# Side-chain swaps in a minibinder against 6-pyruvoyl tetrahydropterin synthase

The starting design is a 64-residue minibinder with three helices, each of which touches the target, 6-pyruvoyl tetrahydropterin synthase. Every structure and outcome here is a computed prediction, and none comes from an experiment.

Target sequence: MSYVVTKRLGPFSACFRNWRAETHCKFLHGHDIEFTITLEADELNEQGWVIDFGAFKPLREKLNNTFDHKVIVADDDPHRDDITALAGLGVLDAVSMVSVGCEAFAAFAAVEMANILSDRGELGRVRVASVWCYEQHNNAAGFEP

Starting binder: FLREVKREYVRRFGAERFSSAVERLAELFRGYREAVRAEGESSSAGDRFADEQAAAIERLLELR

Backbone model:
């Protein structure tokens, strides 16, 4: 048995594409993405919490700096170099990632939260149970480490 | 600002590559709007952000 807490972070306005898609998803388009992070622990801390909710602040900052008002481009996108070159000249802000999409974003956020827990000396007692990335109300992808 | 972006891109990579890159990027933004044309106009923050990026690329296209 474990205690769980959840935190919702976002929305972040991001622009990206799935360059391998055969549908209109292959074109650059905008999303308001949100993350739901679920942490779990078998034991509460001395305040009776899984963790202080303030522990999510570094994650909120990381997600904001990664996704908000950014063009997210896959490392293997055929147009990656053109996007990143223009970004380097300041016409847009771009972030390059190994994989692009809600599944990848959920996994990215889960790794970042685990790093934050480790930095706080709490990884182990507190675990990342899941992260869900919502690209809209009806569409989400989850990662369960 | 955009003329400076063009000048510096051309200095680093050449004029032909500038034209190709801006054309391809403009097509990537336009492609989505054309694919969902019948859907009507979106007002989300993400859609507005994407439209702003598309507009900047279209202005560079005019300068190529």
């Amino acid at each position: 048995m474990s205690y769980v807490v959840t935190k919702r972070l976002g929305p972040f306005s991001a622009c990206f594409r799935n360059w391998r898609a055969e549908t209109h998803c292959k074109f650059l388009h905008g999303h308001d993405i949100e993350f739901t992070i679920t942490l779990e622990a078998d034991e509460l801390n001395e305040q009776g919490w899984v963790i202080d909710f303030g522990a999510f602040k570094p994650l909120r900052e990381k997600l904001n700096n990664t996704f908000d008002h950014k063009v997210i481009v896959a490392d293997d996108d055929p147009h990656r170099d053109d996007i990143t070159a223009l970004a380097g000249l300041g016409v847009l802000d771009a972030v390059s990632m190994v994989s692009v999409g809600c599944e990848a974003f959920a996994a990215f956020a889960a790794v970042e939260m685990a790093n934050i827990l480790s930095d706080r000396g709490e990884l182990g007692r507190v675990r990342v149970a899941s992260v869900w990335c919502y690209e809209q109300h009806n569409n989400a992808a989850g990662f369960e480490p | 600002f955009l003329r400076e972006v063009k000048r510096e891109y051309v200095r680093r990579f050449g004029a032909e590559r500038f034209s190709s890159a801006v054309e391809r990027l403009a097509e990537l933004f336009r492609g989505y709007r054309e694919a969902v044309r019948a859907e009507g106009e979106s007002s989300s923050a993400g859609d507005r952000f994407a439209d702003e990026q598309a507009a900047a690329i279209e202005r560079l296209l005019e300068l190529r």

Binder helix 1 lays Y9 across target A85, L86 and L89. Helix 2 begins with salt bridges from binder R17 and R24 to target D82, then runs L25, L28, F29 and Y32 along a surface that includes target I83, L28, F27 and H24. Helix 3 sets binder F49 against target S13, A14, C15, H69 and K70. Each candidate is built on the best design so far, the template, and compared with it.

## R12Q and L28F

R12Q with L28F adds up to a predicted setback. Binder position 12, in helix 1, only grazes target L89 either way. In helix 2, F28 keeps the leucine's contacts with target R17, L28 and H79 and its backbone hydrogen bond to target L28. Around target D82, binder R24 loses its salt bridge while Y9 gains a hydrogen bond. The larger ring may nudge the helix, though neither swap is tested alone.

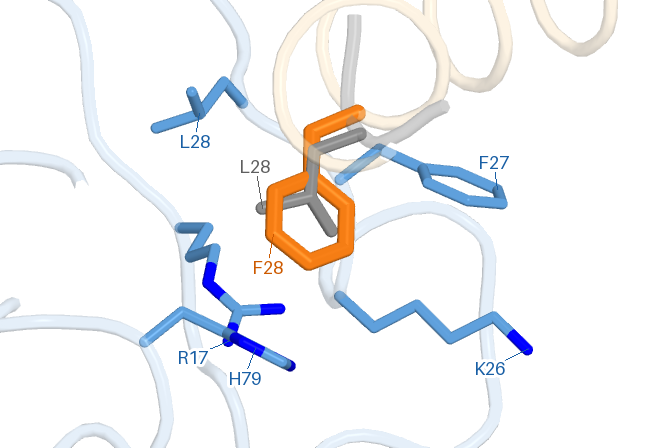
L28F near target R17, L28 and H79, with the old side chain gray, the new one orange and target residues blue. Throughout, dashed lines are the polar contacts of just the one model drawn; the text follows the consensus of the predictions, so the two can differ.

## G31I and I57Y

With G31I and I57Y, the binder is expected to bind far less tightly, and no reliable placement emerges. In the template, G31 in helix 2 skims target F27, and I57 in helix 3 skims target L86 and L92. Both swaps add bulk where there may be little room.

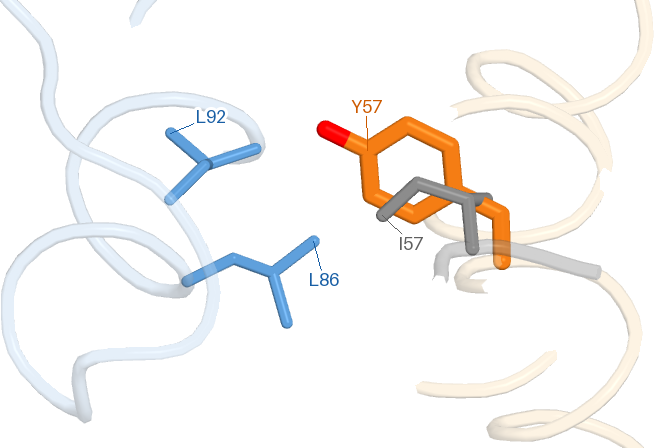
I57Y overlaid on the template's pose, beside target L86 and L92.

## F13Y and R24Q

The predicted effect of F13Y and R24Q is favorable for binding. Y13, in helix 1, rests on target A85 as the phenylalanine did. Q24, in helix 2, stays against target H79 but gives up the salt bridge to D82, which now hydrogen bonds with binder Y9. That acid may be adequately served by binder R17 and Y9, without another arginine. Both swaps enter the template and share the credit.

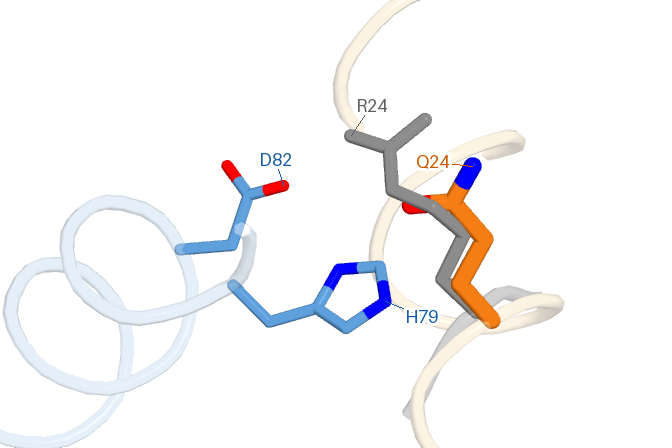
R24Q beside target H79 and D82.

## F1M and L28R

With F1M and L28R in place, the modelled binder falls far short of the template and has no convincing docked position. F1, at the binder's N-terminus, had lain against target G90 and V91. I suspect L28R more, since it puts a positive charge where leucine nestled against target L28 and the likewise positive R17.

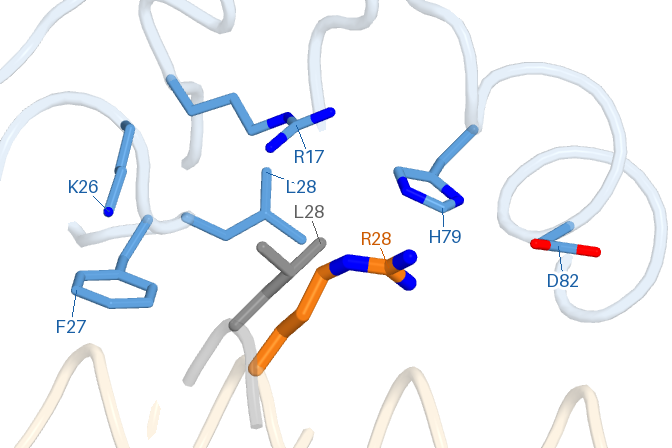
L28R among target R17, F27, L28 and H79.

## F29Y and A45E

The model suggests that F29Y and A45E leave affinity lower than before. Binder Y29 still leans on target L28. E45, in helix 3, keeps the backbone hydrogen bond to target D32 and adds packing and a hydrogen bond with target H69. These contacts don't explain the decline, although burying the new hydroxyl or carboxylate could carry a cost.

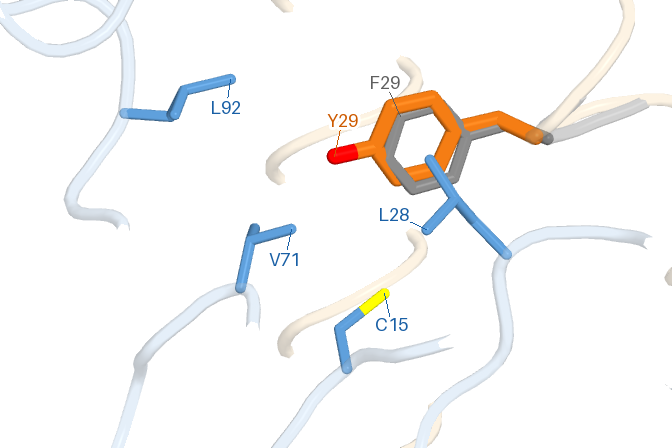
F29Y near target C15, L28, V71 and L92.

## F1Y and G31S

The F1Y and G31S candidate behaves as a weaker binder in the prediction. Binder Y1 lets go of target G90 and V91, while S31 presses on target F27, which glycine only brushed. Either change could be responsible, but this candidate and the one carrying G31I fit the idea that helix 2 passes too close to that ring to welcome a side chain.

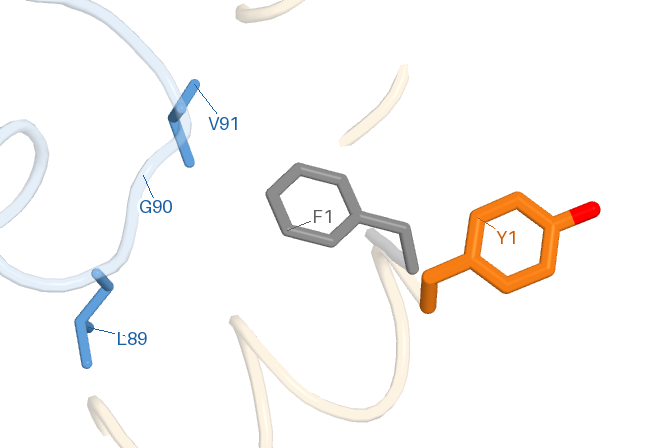
F1Y near target L89, G90 and V91.

## Y9E and F29M

Taken together, Y9E and F29M are a large predicted setback. Binder Y9 covered target A85, L86 and L89 and hydrogen bonded to D82; glutamate holds none of these. Binder M29 keeps target L28 and adds C15.

The surroundings rearrange as well. Binder V5 and E8 leave target L89, binder Y13 and F18 move onto it, and binder R17 loses its salt bridge. An acid is probably a poor substitute for a ring on a greasy patch beside an aspartate.

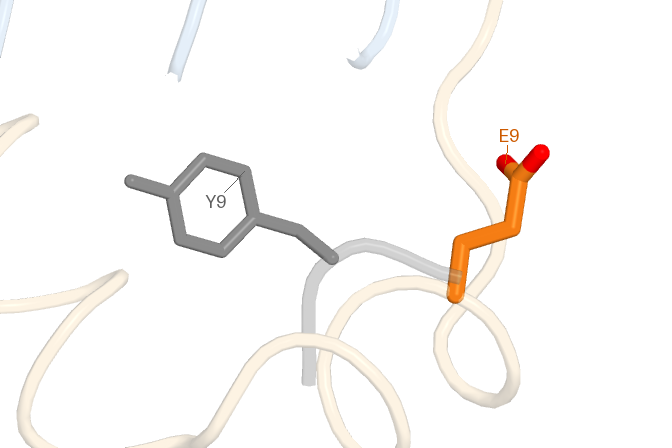
Y9E, with the earlier binder superimposed on the new pose.

## E8L and Q24L

With E8L and Q24L, the binder is expected to bind less tightly. L8, in helix 1, meets target L89 as glutamate did. Binder L24 keeps target H79 and now also abuts D82, whose hydrogen bond with binder Y9 disappears. Binder L25 gains target L86, but binder L28 loses H79. A nonpolar side chain beside the carboxylate may be part of the cost.

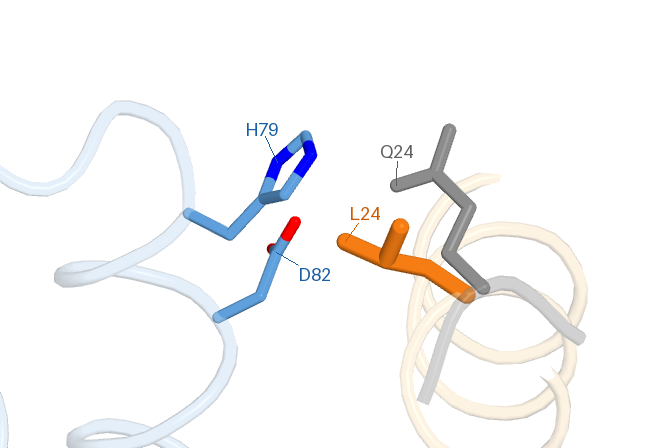
Q24L beside target H79 and D82.

## A21V and Q53A

For A21V and Q53A, the computed effect on binding is strongly unfavorable. Binder A21, in helix 2, sits against target D82, and valine there also reaches L86. In helix 3, A53 drops the glutamine's light contacts around target V91 and L92. Binder L25 and A50 gain packing, but Y9 loses its hydrogen bond and F1 leaves target V91. The branched valine may crowd D82, though trimming Q53 could matter as much.

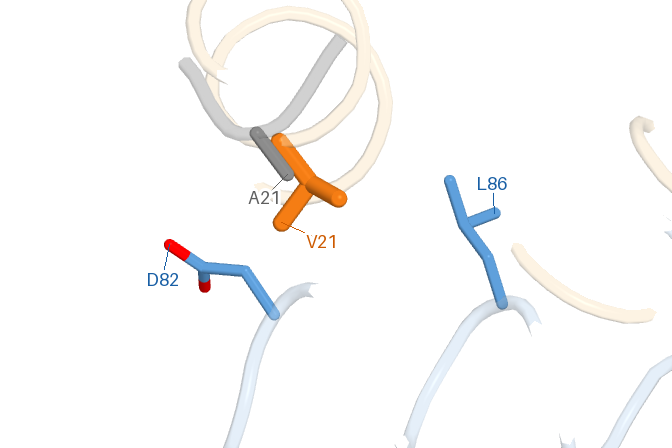
A21V next to target D82 and L86.

## E8L and A21S

With E8L and A21S in place, the binder is predicted to underperform the template. Binder L8 only grazes target L89. Binder S21 makes a new hydrogen bond to target D82, but the acid loses its bonds to binder Y9 and R17, which looks like a poor trade. E8L appeared in an earlier weakened candidate too, so serine cannot take all the blame.

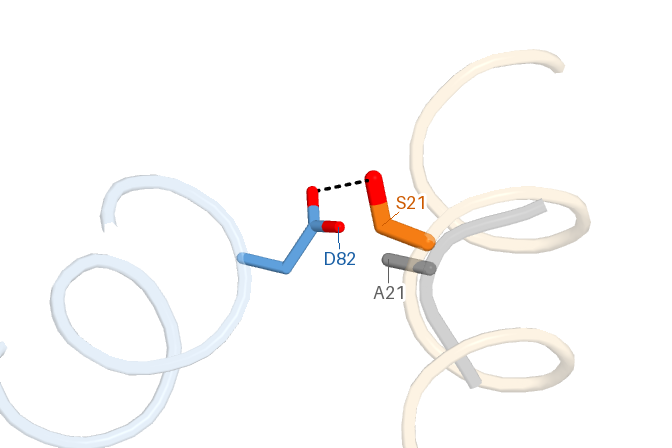
A21S next to target D82.

## Q24S and F49L

The model suggests that Q24S and F49L leave affinity about where it was. Binder S24 has only a slight hold on target H79. In helix 3, L49 retains target S13, A14 and H69 but loses C15 and K70. Binder A50 settles against target H29, and A45 loses its backbone bond to target D32. A smaller hydrophobe apparently suffices at 49, but the template stays unchanged.

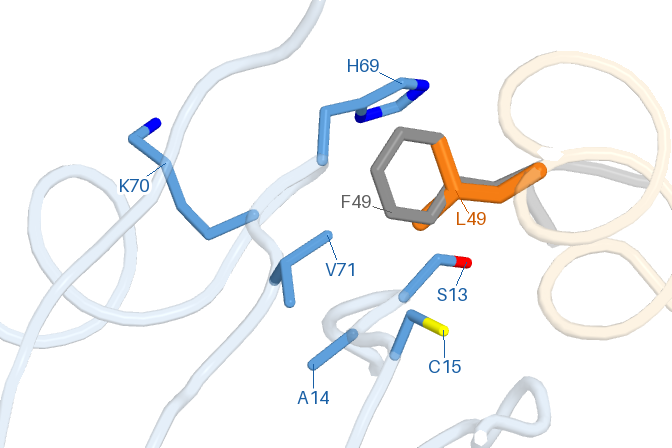
F49L against target S13, A14, C15, H69 and K70.

## F49K and A50L

The candidate with F49K and A50L behaves as a badly compromised binder in the model, with no dependable binding mode. Lysine brings a positive charge toward target H69 and K70, where phenylalanine and leucine are both accommodated. Binder A50 lay just within reach of target C15, H29 and G30, so leucine may not fit there.

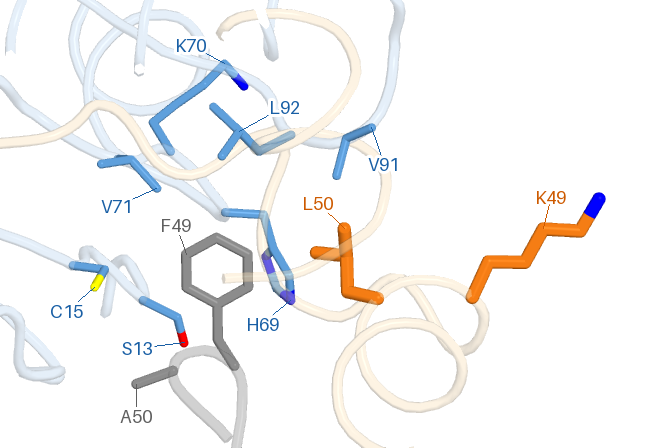
F49K and A50L overlaid on the template's pose, near target S13, C15, H69 and K70.

## L28R and F49L

L28R with F49L amounts to a severe predicted setback, and the complex cannot be placed with confidence. F49L was tolerated alongside Q24S, whereas L28R has already accompanied a similar collapse. That points to the arginine, probably ill suited to the spot that binder L28 fills among target R17, L28 and H79.

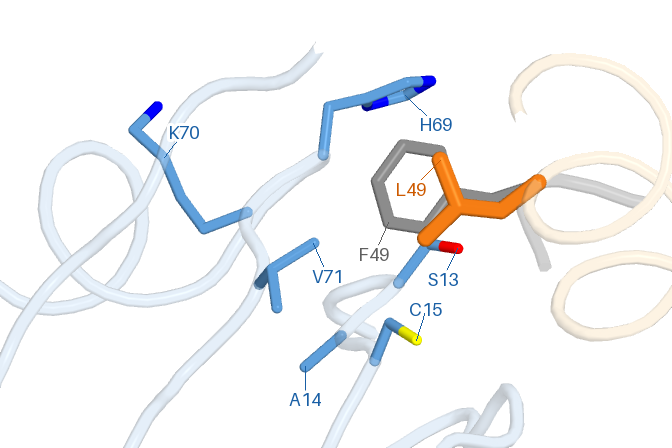
F49L near target S13, A14, H69 and K70.

## L25M and A56E

With L25M and A56E, the binder is expected to bind about as tightly. Methionine, flexible and still nonpolar, takes over the contact from helix 2 to target I83. E56, in helix 3, skims target V91 as alanine did. Binder F1 slips off V91 at no evident net cost. Neither swap is kept.

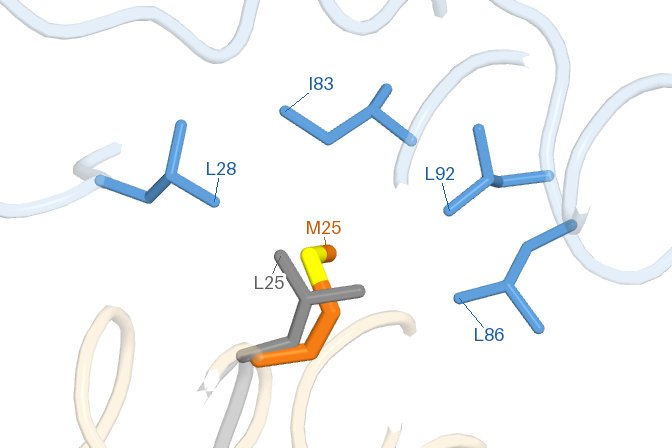
L25M near target L28, I83, L86 and L92.

## F29L and Y32L

The predicted effect of F29L and Y32L is heavily unfavorable, leaving the binder without a credible position. In the template, binder F29 rests on target L28, and Y32 lies along target H24, F27 and H29. Leucines keep helix 2 hydrophobic, but probably cannot replace the reach and flat faces of the rings.

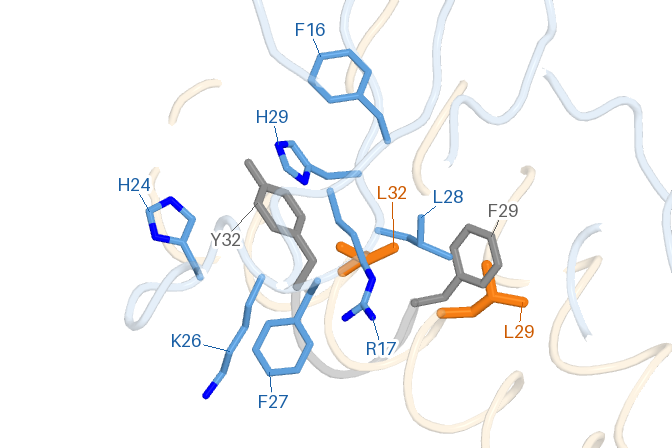
Y32L and F29L overlaid on the template's pose, near target H24, F27, L28 and H29.

## F1R and E52R

With F1R and E52R in place, the binder is predicted to outperform the template. Binder R1 abandons target G90 and V91, so that terminal contact seems dispensable, and its loss alone may not explain the earlier F1Y candidate. In helix 3, E52 had no persistent partner, whereas R52 hydrogen bonds to target H69. Binder A45 loses its backbone bond to target D32. The new bond may help, though the swaps can't be separated, and both join the template.

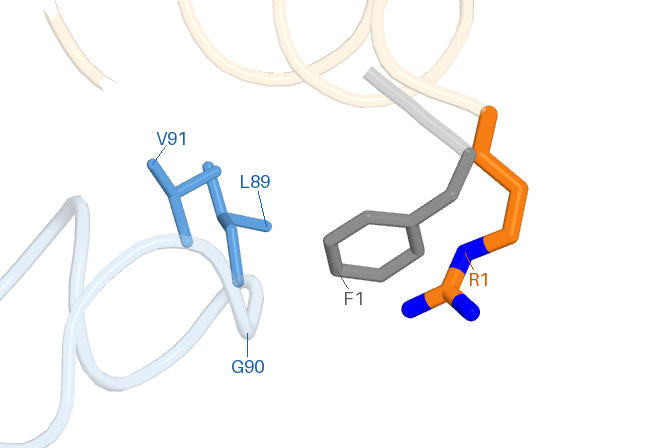
F1R near target L89, G90 and V91.

## L28F and Y32K

The model suggests that L28F and Y32K leave affinity far lower than before, with no well-defined complex. Lysine removes the binder ring that lay against target H24 and H29, while phenylalanine adds bulk near target R17 and H79. L28F still docked when paired with R12Q, so losing Y32 is the likelier cause of the collapse.

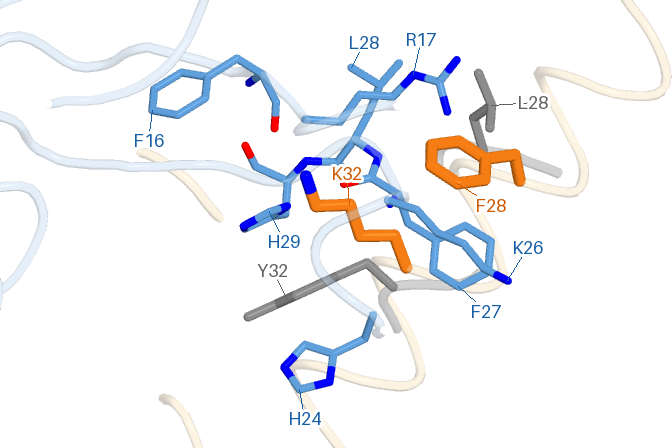
L28F and Y32K overlaid on the template's pose, near target R17, H24, F27, L28 and H29.

## S43N and A56V

The S43N and A56V candidate behaves as an improved binder in the prediction. Binder position 43, in the loop before helix 3, makes no lasting target contact either way. V56 sits firmly against target V91, which alanine and glutamate only skimmed.

The gain comes even though binder R52 loses its bond to target H69, binder F49 leaves target V71 and binder Q53 leaves target L92. Valine meeting valine is the natural explanation, but a loop effect is not excluded. Both swaps are carried forward.

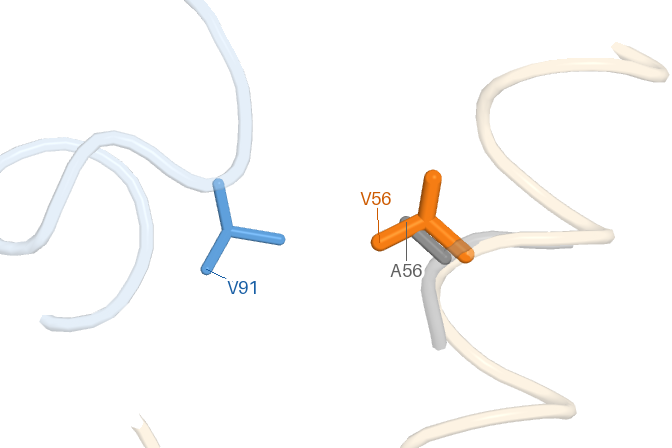
A56V beside target V91.

## L25F and S44K

L25F with S44K sums to a major predicted setback, and the binder finds no trustworthy placement. Phenylalanine may be too bulky against target I83, where leucine and methionine both fit. Lysine removes the loop serine that hydrogen bonded to target D32, and being opposite in charge to that aspartate does not rescue the candidate.

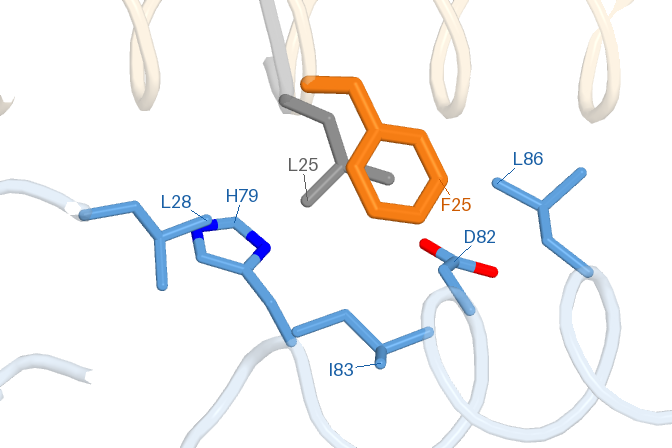
L25F overlaid on the template's pose, near target L28, D82, I83 and L86.

## What this target wants from a binder

The best design carries F1R, F13Y, R24Q, S43N, E52R and A56V. It is predicted to bind far better than the start, through a confidently modelled interface.

Final binder: RLREVKREYVRRYGAERFSSAVEQLAELFRGYREAVRAEGESNSAGDRFADRQAAVIERLLELR

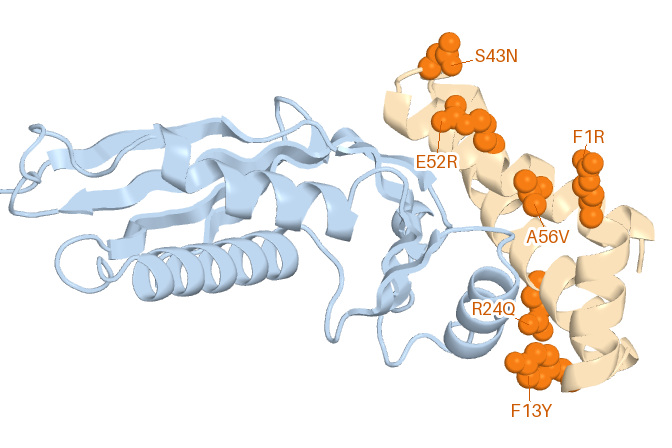
The final complex, with the target pale blue, the binder pale orange and side chains that differ from the start as orange spheres.

Because the swaps came in pairs, preferences at single positions are inferences. In helix 2, the predictions favor a leucine at binder 28 against target R17, L28 and H79, phenylalanine at 29 on target L28, and tyrosine at 32 along target H24, F27 and H29. Binder 25 suits leucine or methionine against target I83.

Around target D82, they favor binder Y9, which both bonds to the acid and covers the neighboring hydrophobic patch, together with the R17 salt bridge and a small A21. A neutral polar residue at 24 does well, and the final Q24 hydrogen bonds to target H79.

In helix 3, they favor phenylalanine or leucine at binder 49 and valine at 56 against target V91, while binder S44 and the G46 backbone hold target D32. Binder position 1 need not touch the target at all.

The predictions argue against charges at binder 9, 28, 32 and 49, and against added bulk at 21, 25, 28, 31, 50 and 57. They also caution against chasing a new hydrogen bond for its own sake, especially one that displaces the existing partners of target D82.